# Fitting a nanobody to a helix and strand of colicin

This site on a colicin from Pseudomonadota poses a mixed chemical problem. A helix carries acidic side chains at one end and small, uncharged ones at the other, while a neighbouring strand exposes backbone groups that need hydrogen-bond partners once water is displaced. All structures and binding outcomes here are computed by a model, not measured.

Target sequence: MKIPDWLLLALWRSMIGEVYSDIRAVAVSLSEERQLTIRYYLDREPTDFDWESLEVVATNLSAQIGTDKIAHVELECEFSDLPVGKLDFMDGVVYSRREYDMPQ

Starting nanobody: QWQLVESGGGLVQAGGSLRLSCTASGFTVSTFGMGWYRQTAGNEREWVAFINRRGKTKYADSVKGRFTISRDNAKNTVYLQMNSLKPEDTAVYYCAALVFTQGGSESDYVYWGQGTPVTVSS

Folding the sequences together gives this model.
Amino acid sequence: MKIPDWLLLALWRSMIGEVYSDIRAVAVSLSEERQLTIRYYLDREPTDFDWESLEVVATNLSAQIGTDKIAHVELECEFSDLPVGKLDFMDGVVYSRREYDMPQ
Amino acid sequence: QWQLVESGGGLVQAGGSLRLSCTASGFTVSTFGMGWYRQTAGNEREWVAFINRRGKTKYADSVKGRFTISRDNAKNTVYLQMNSLKPEDTAVYYCAALVFTQGGSESDYVYWGQGTPVTVSS
């Protein structure tokens, strides 16, 4: 399932000013039961800082969407050292850090 | 078991002020993000303000500079101070607790209060 345009735009607006260098990617899924999952992929183990950042994104999102569109919100935060092409982006990726041609 | 009870609504002249209160029972207001929403007849609820667990606040553009959300943990209460009120602020105001889960929870995303009506006359 592709992410609806209204959700993609709302997610992008919600992430303005909240993305930091440890985030490798932000992936999302939206089920037919209107359960939204938002996942950070990090380049190190999650801390309270990362969970709180993800909560801010979800809170910013709640400011833009009605409850008839989203019934449940699940947050996920995990470390992965897999190549970016191996990460599970679920229904879509809304942010991906540049990982090619990186300075030494 | 969880309850949010709003109070402080009423009739006020344009340019006036009101302070809304939201008292929680069954949980501690500092453990969740807390927000205020408002609704006019025939419309969806509109987000107004939010305070996170660490005390960071955010506001809808329509209320920035006029409304202030705050929290008193000792009273288990969240406030919305509304200044410079306009007729457009007329609505039923709802307090909300925002619940985000880890790992497939069946909990509702938003727990609502009953609402408190605010009327701003010109």

Residues are numbered sequentially along each chain, not by an antibody convention. Every substitution is made in the binder, on the best variant so far, called the working design.

## CDR3 between helix and strand

The first design carries Thr101Glu. Thr101 pairs its backbone with target Val73 and Leu75, and its hydroxyl bonds to the Val73 backbone. Predicted binding is greatly reduced. The model cannot place the variant reliably, but a carboxylate probably replaces that hydroxyl poorly, especially beside target Glu74.

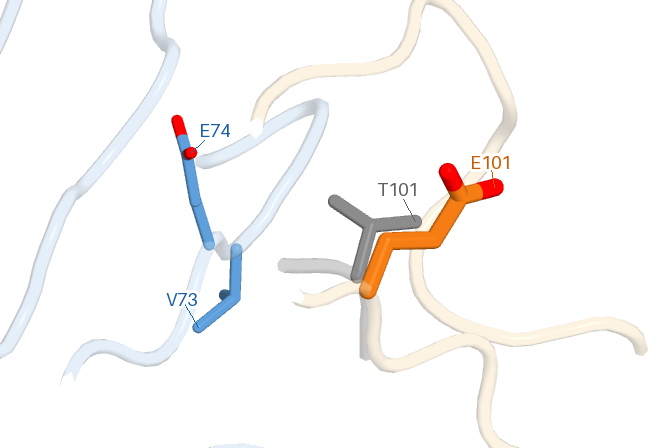
Thr101Glu, with the old side chain in gray, the new one in orange, and target Val73 and Glu74 in blue. These views use one predicted model apiece and draw its polar contacts as dashes; the discussion ignores those that don't recur across predictions.

Leu98Thr changes a residue that rests against Thr59 on the target helix. This design scores far below the start. No dependable pose emerges; threonine may be too short and polar to fill the space.

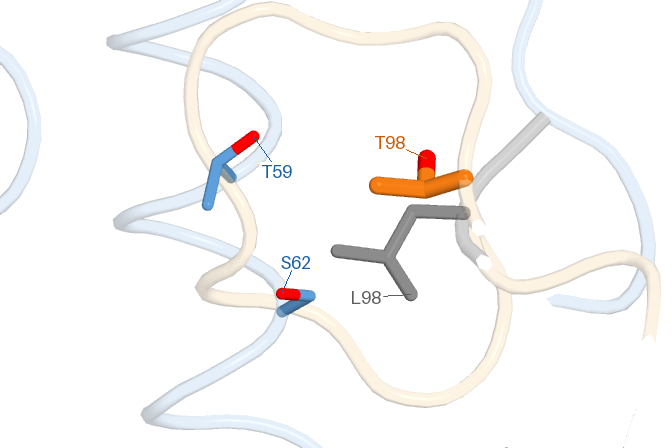
Leu98Thr, laid onto the earlier pose beside target Thr59 and Ser62.

Phe100Leu replaces a ring that spans Glu55 and Ala58 of the target helix and Val73 and Leu75 of its strand. By the model, the variant is much less likely to bind. Its placement is uncertain, though leucine plausibly fills this gap less completely.

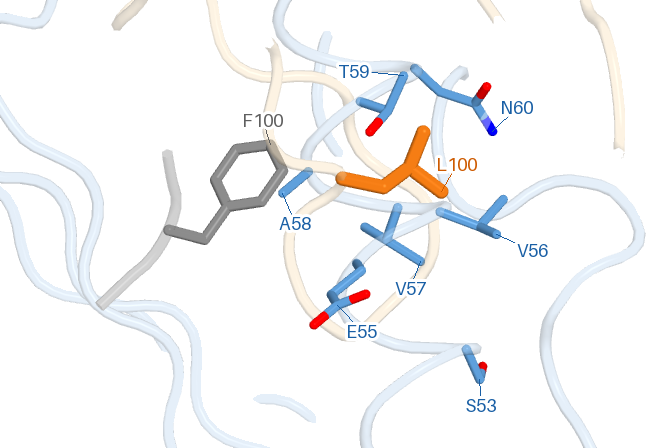
Phe100Leu, laid onto the earlier pose near target Glu55, Ala58 and Thr59.

## CDR2 at the acidic end of the helix

Arg54 lies against target Glu52 and forms a salt bridge with it. With Arg54Lys, predicted binding is greatly improved. Lys54 still touches Glu52 but pairs with target Asp48, while binder Arg53 gains a salt bridge to Asp48 and packing against target Glu55. The charge is the same, so the benefit probably comes from a better arrangement of the basic side chains. Lys54 is carried forward.

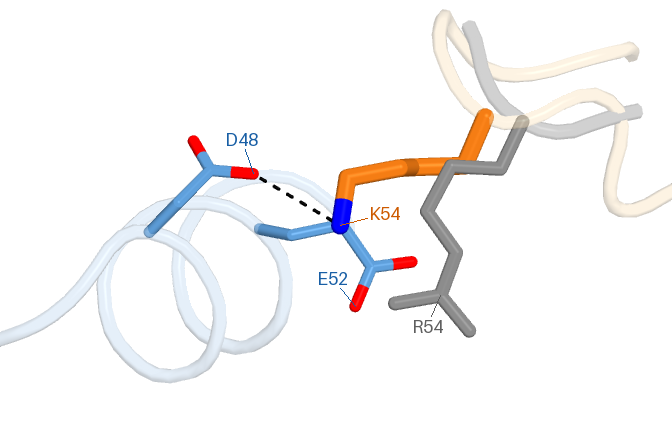
Arg54Lys with target Asp48 and Glu52.

## Along the CDR3 loop

Thr101Gly removes a side chain that now hydrogen-bonds to target Glu74 as well as the Val73 backbone. The result scores far below the working design. Gly101 keeps the backbone pairing, but the hydroxyl bonds vanish and binder Arg53 loses its newly gained contacts. Added loop flexibility may compound these losses.

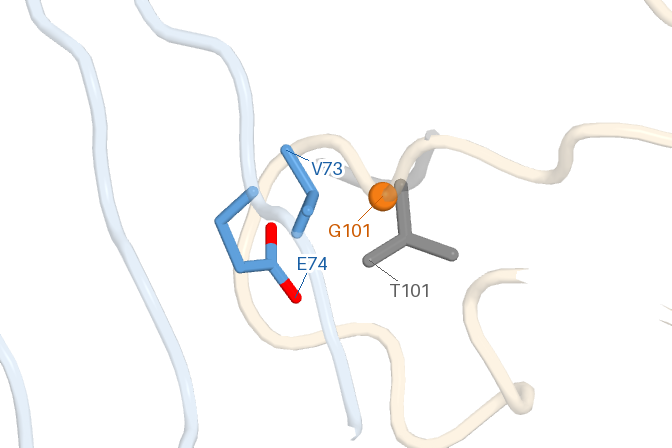
Thr101Gly beside target Val73 and Glu74.

Leu98Asn puts an amide where leucine meets target Thr59. Predicted binding is sharply reduced, and the model settles on no clear pose. As with threonine, a shorter, polar side chain seems a poor substitute for nonpolar packing.

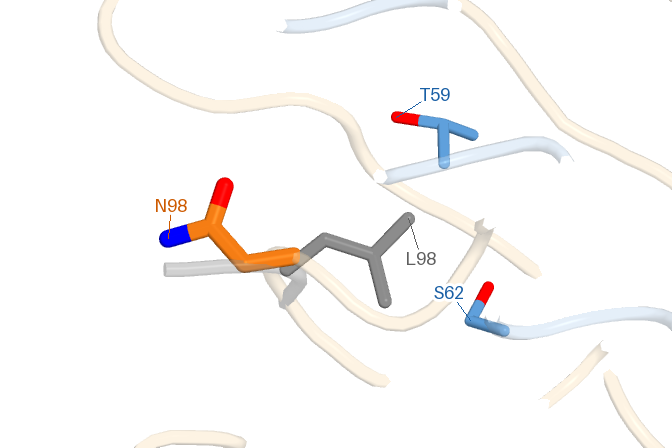
Leu98Asn, superposed on the earlier pose with target Thr59 and Ser62.

Leu98Ile exchanges the same Thr59-facing leucine for its isomer. The model rates this design much less likely to bind, again without a trustworthy pose. Hydrophobicity alone appears insufficient: taken together, the variants here suggest a need for leucine's shape as well.

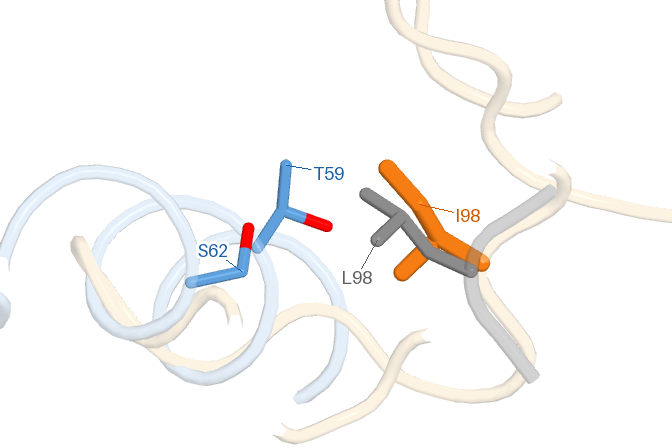
Leu98Ile, superposed on the earlier pose with target Thr59 and Ser62.

Ser105Lys alters a residue whose backbone hydrogen-bonds to target Glu74. It scores far below the working design, with no reliable placement. The contacts do not explain this, since lysine could make the same backbone bond and complements the nearby charge.

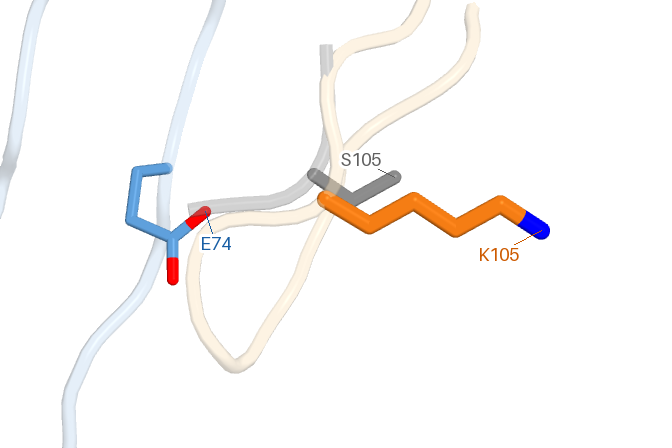
Ser105Lys near target Glu74.

## The middle of the helix

In CDR2, Lys58Ser shortens a side chain that hydrogen-bonds to target Asn60. Predicted binding is strongly reduced. Ser58 makes no lasting contact, and other links disappear: binder Tyr37 to target Ser62, binder Asn52 to target Glu52, and binder Arg53 to target Asp48. The long lysine may help seat this whole face on the helix.

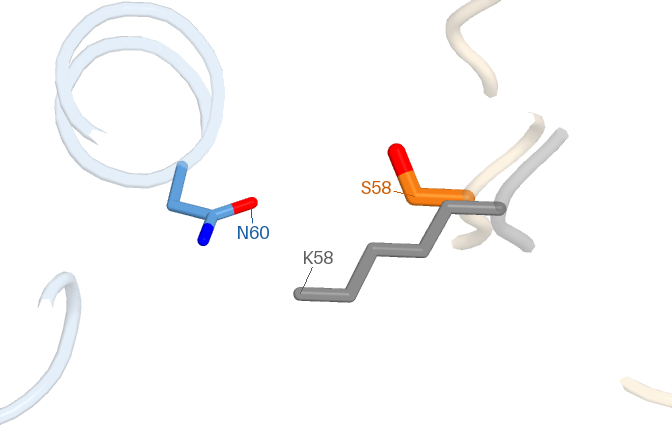
Lys58Ser with target Asn60.

Phe50Leu, also in CDR2, replaces a ring lying over target Thr59 and Ala63. The variant is far less likely to bind, by the model. Its pose is unresolved, but a broad ring probably covers these small residues better than leucine can.

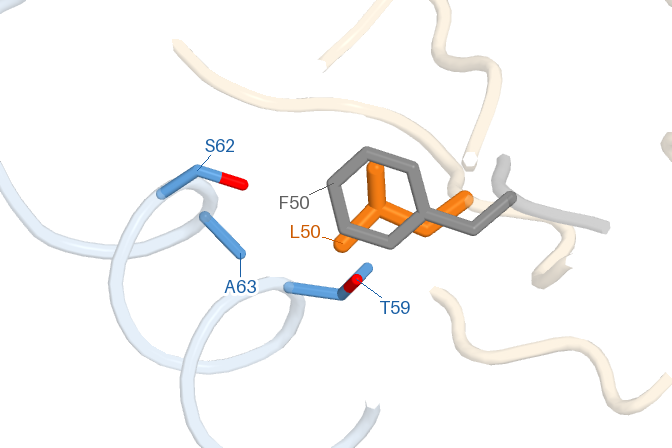
Phe50Leu near target Thr59, Ser62 and Ala63.

Gly33Thr adds a side chain in CDR1, where glycine has no consistent contact with the target. Predicted binding is improved. Thr33 sits against target Thr59, apparently filling unused space beside a residue that binder Phe50 also touches. The working design now holds Thr33 and Lys54.

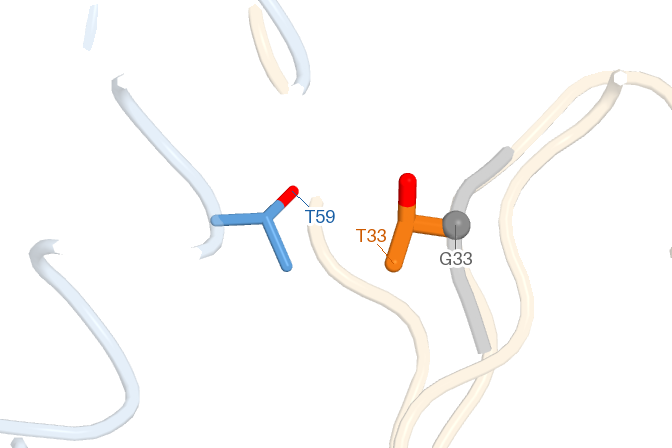
Gly33Thr beside target Thr59.

## Around target Glu55

Arg53Ser changes a CDR2 residue that forms salt bridges with target Asp48 and Glu55 and lies along Glu52 and Glu55. It scores below the working design. Ser53 only grazes Glu55. Binder Thr33 gains a hydrogen bond to that glutamate and CDR3 adds some packing, but these seem not to repay the lost charge pairing.

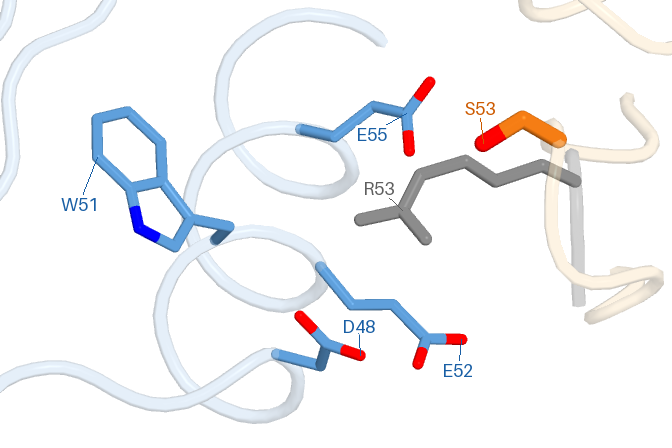
Arg53Ser with target Asp48, Trp51, Glu52 and Glu55.

Arg53His puts an imidazole in place of the same salt-bridging arginine. Predicted binding is greatly reduced. His53 hardly reaches target Glu55, and although framework and CDR2 aromatics gain contacts, binder Thr33 leaves target Thr59 while binder Asn52 and Lys54 lose contacts with target Glu52. Like serine, histidine lacks arginine's reach and dependable charge, and its ring may also disturb its neighbours.

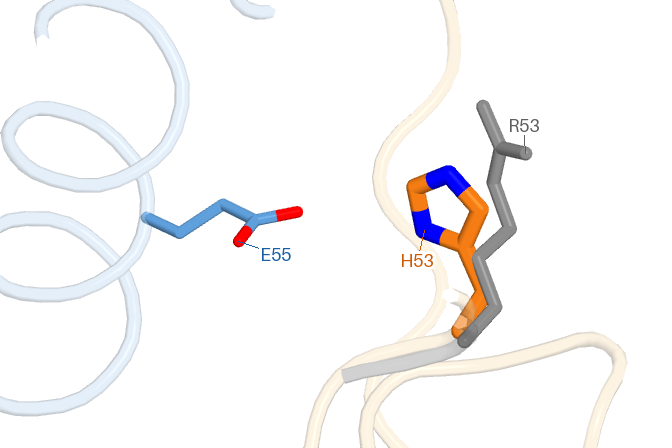
Arg53His near target Glu55, with the old binder laid onto the new pose.

In CDR3, Gln102Arg changes a residue that leans on target Trp51. By the model, this design is more likely to bind. Arg102 keeps the tryptophan contact and adds a salt bridge to target Glu55, the likely source of the gain. Binder Thr33 and Thr101 pick up hydrogen bonds to target Thr59 and Glu74, respectively. Binder Lys58 loses its hydrogen bond to target Asn60 yet stays in contact, so that bond alone probably does not explain the lysine's value. Arg102 joins the working design.

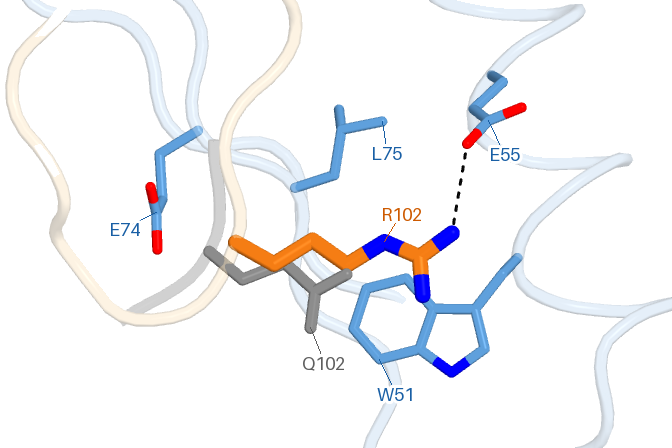
Gln102Arg with target Trp51, Glu55, Glu74 and Leu75.

## Aromatic rings beside target Thr59

Phe50Tyr adds a hydroxyl to the ring that now covers target Thr59, Ser62 and Ala63. Predicted binding is reduced. Tyr50 retains only the Thr59 contact, and binder Thr33 loses its hydrogen bond there, though binder Tyr37 and Leu98 gain contacts with target Ser62. Together with the leucine result, this suggests a space suited to a plain phenyl ring.

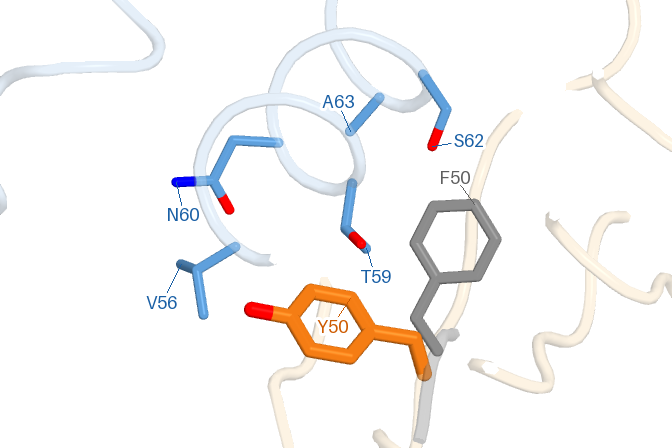
Phe50Tyr among target Val56, Thr59, Asn60, Ser62 and Ala63.

Phe100Leu is now made in the current working design, where the ring touches target Glu55, Ala58, Thr59, Val73 and Leu75. It scores far below that design. Leu100 keeps these partners except Thr59. Binder Tyr109 gains contacts, but binder Thr33, Phe50 and Arg53 each lose an interaction with the helix. The penalty in both backgrounds suggests that the ring's full bulk is needed between helix and strand.

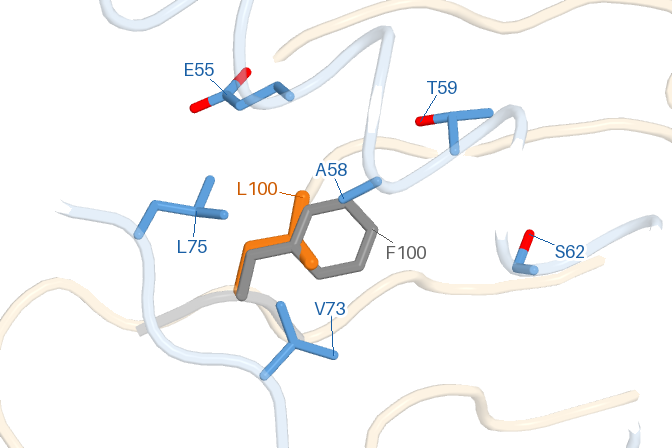
Phe100Leu with target Glu55, Ala58, Thr59, Ser62, Val73 and Leu75.

## The whole interface

The best design combines Gly33Thr, Arg54Lys and Gln102Arg. It scores far above the start, and its interface is modelled with confidence.

Final nanobody: QWQLVESGGGLVQAGGSLRLSCTASGFTVSTFTMGWYRQTAGNEREWVAFINRKGKTKYADSVKGRFTISRDNAKNTVYLQMNSLKPEDTAVYYCAALVFTRGGSESDYVYWGQGTPVTVSS

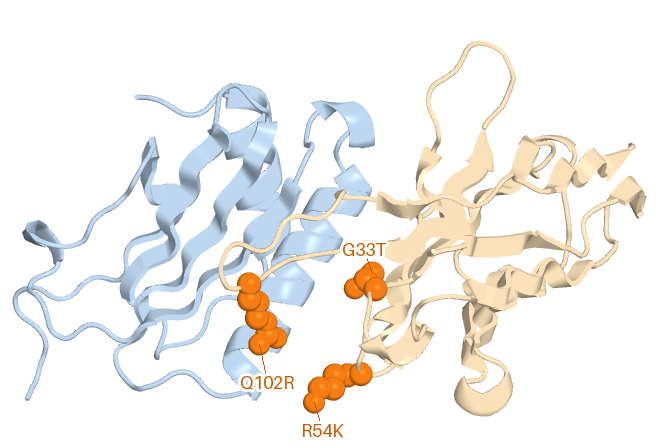
The final complex, with the target in pale blue, the binder in pale orange, and side chains that differ from the start as orange spheres.

At the acidic end of the target helix, the predictions favor long, positive side chains: binder Arg53, Lys54 and Arg102 facing target Asp48, Glu52 and Glu55. Geometry counts along with charge, since lysine is preferred to arginine at position 54.

Around target Thr59, they favor closely fitted packing, with phenylalanine at binder positions 50 and 100, leucine at 98 and threonine at 33, while binder Lys58 reaches target Asn60. Along the target strand, they favor backbone pairing reinforced by the hydroxyl of binder Thr101. Binder Tyr37, Trp47, Tyr109 and Trp112 cover the target from Ser62 onward, although no substitution tests them.

The changes to avoid, by these predictions, are shortening and neutralizing binder Arg53 or Lys58, shrinking either phenylalanine, adding a hydroxyl to Phe50, reshaping Leu98, and replacing Thr101 with glycine or glutamate. A nearby acid is also not reason enough to add positive charge, as lysine at binder position 105 is strongly disfavored.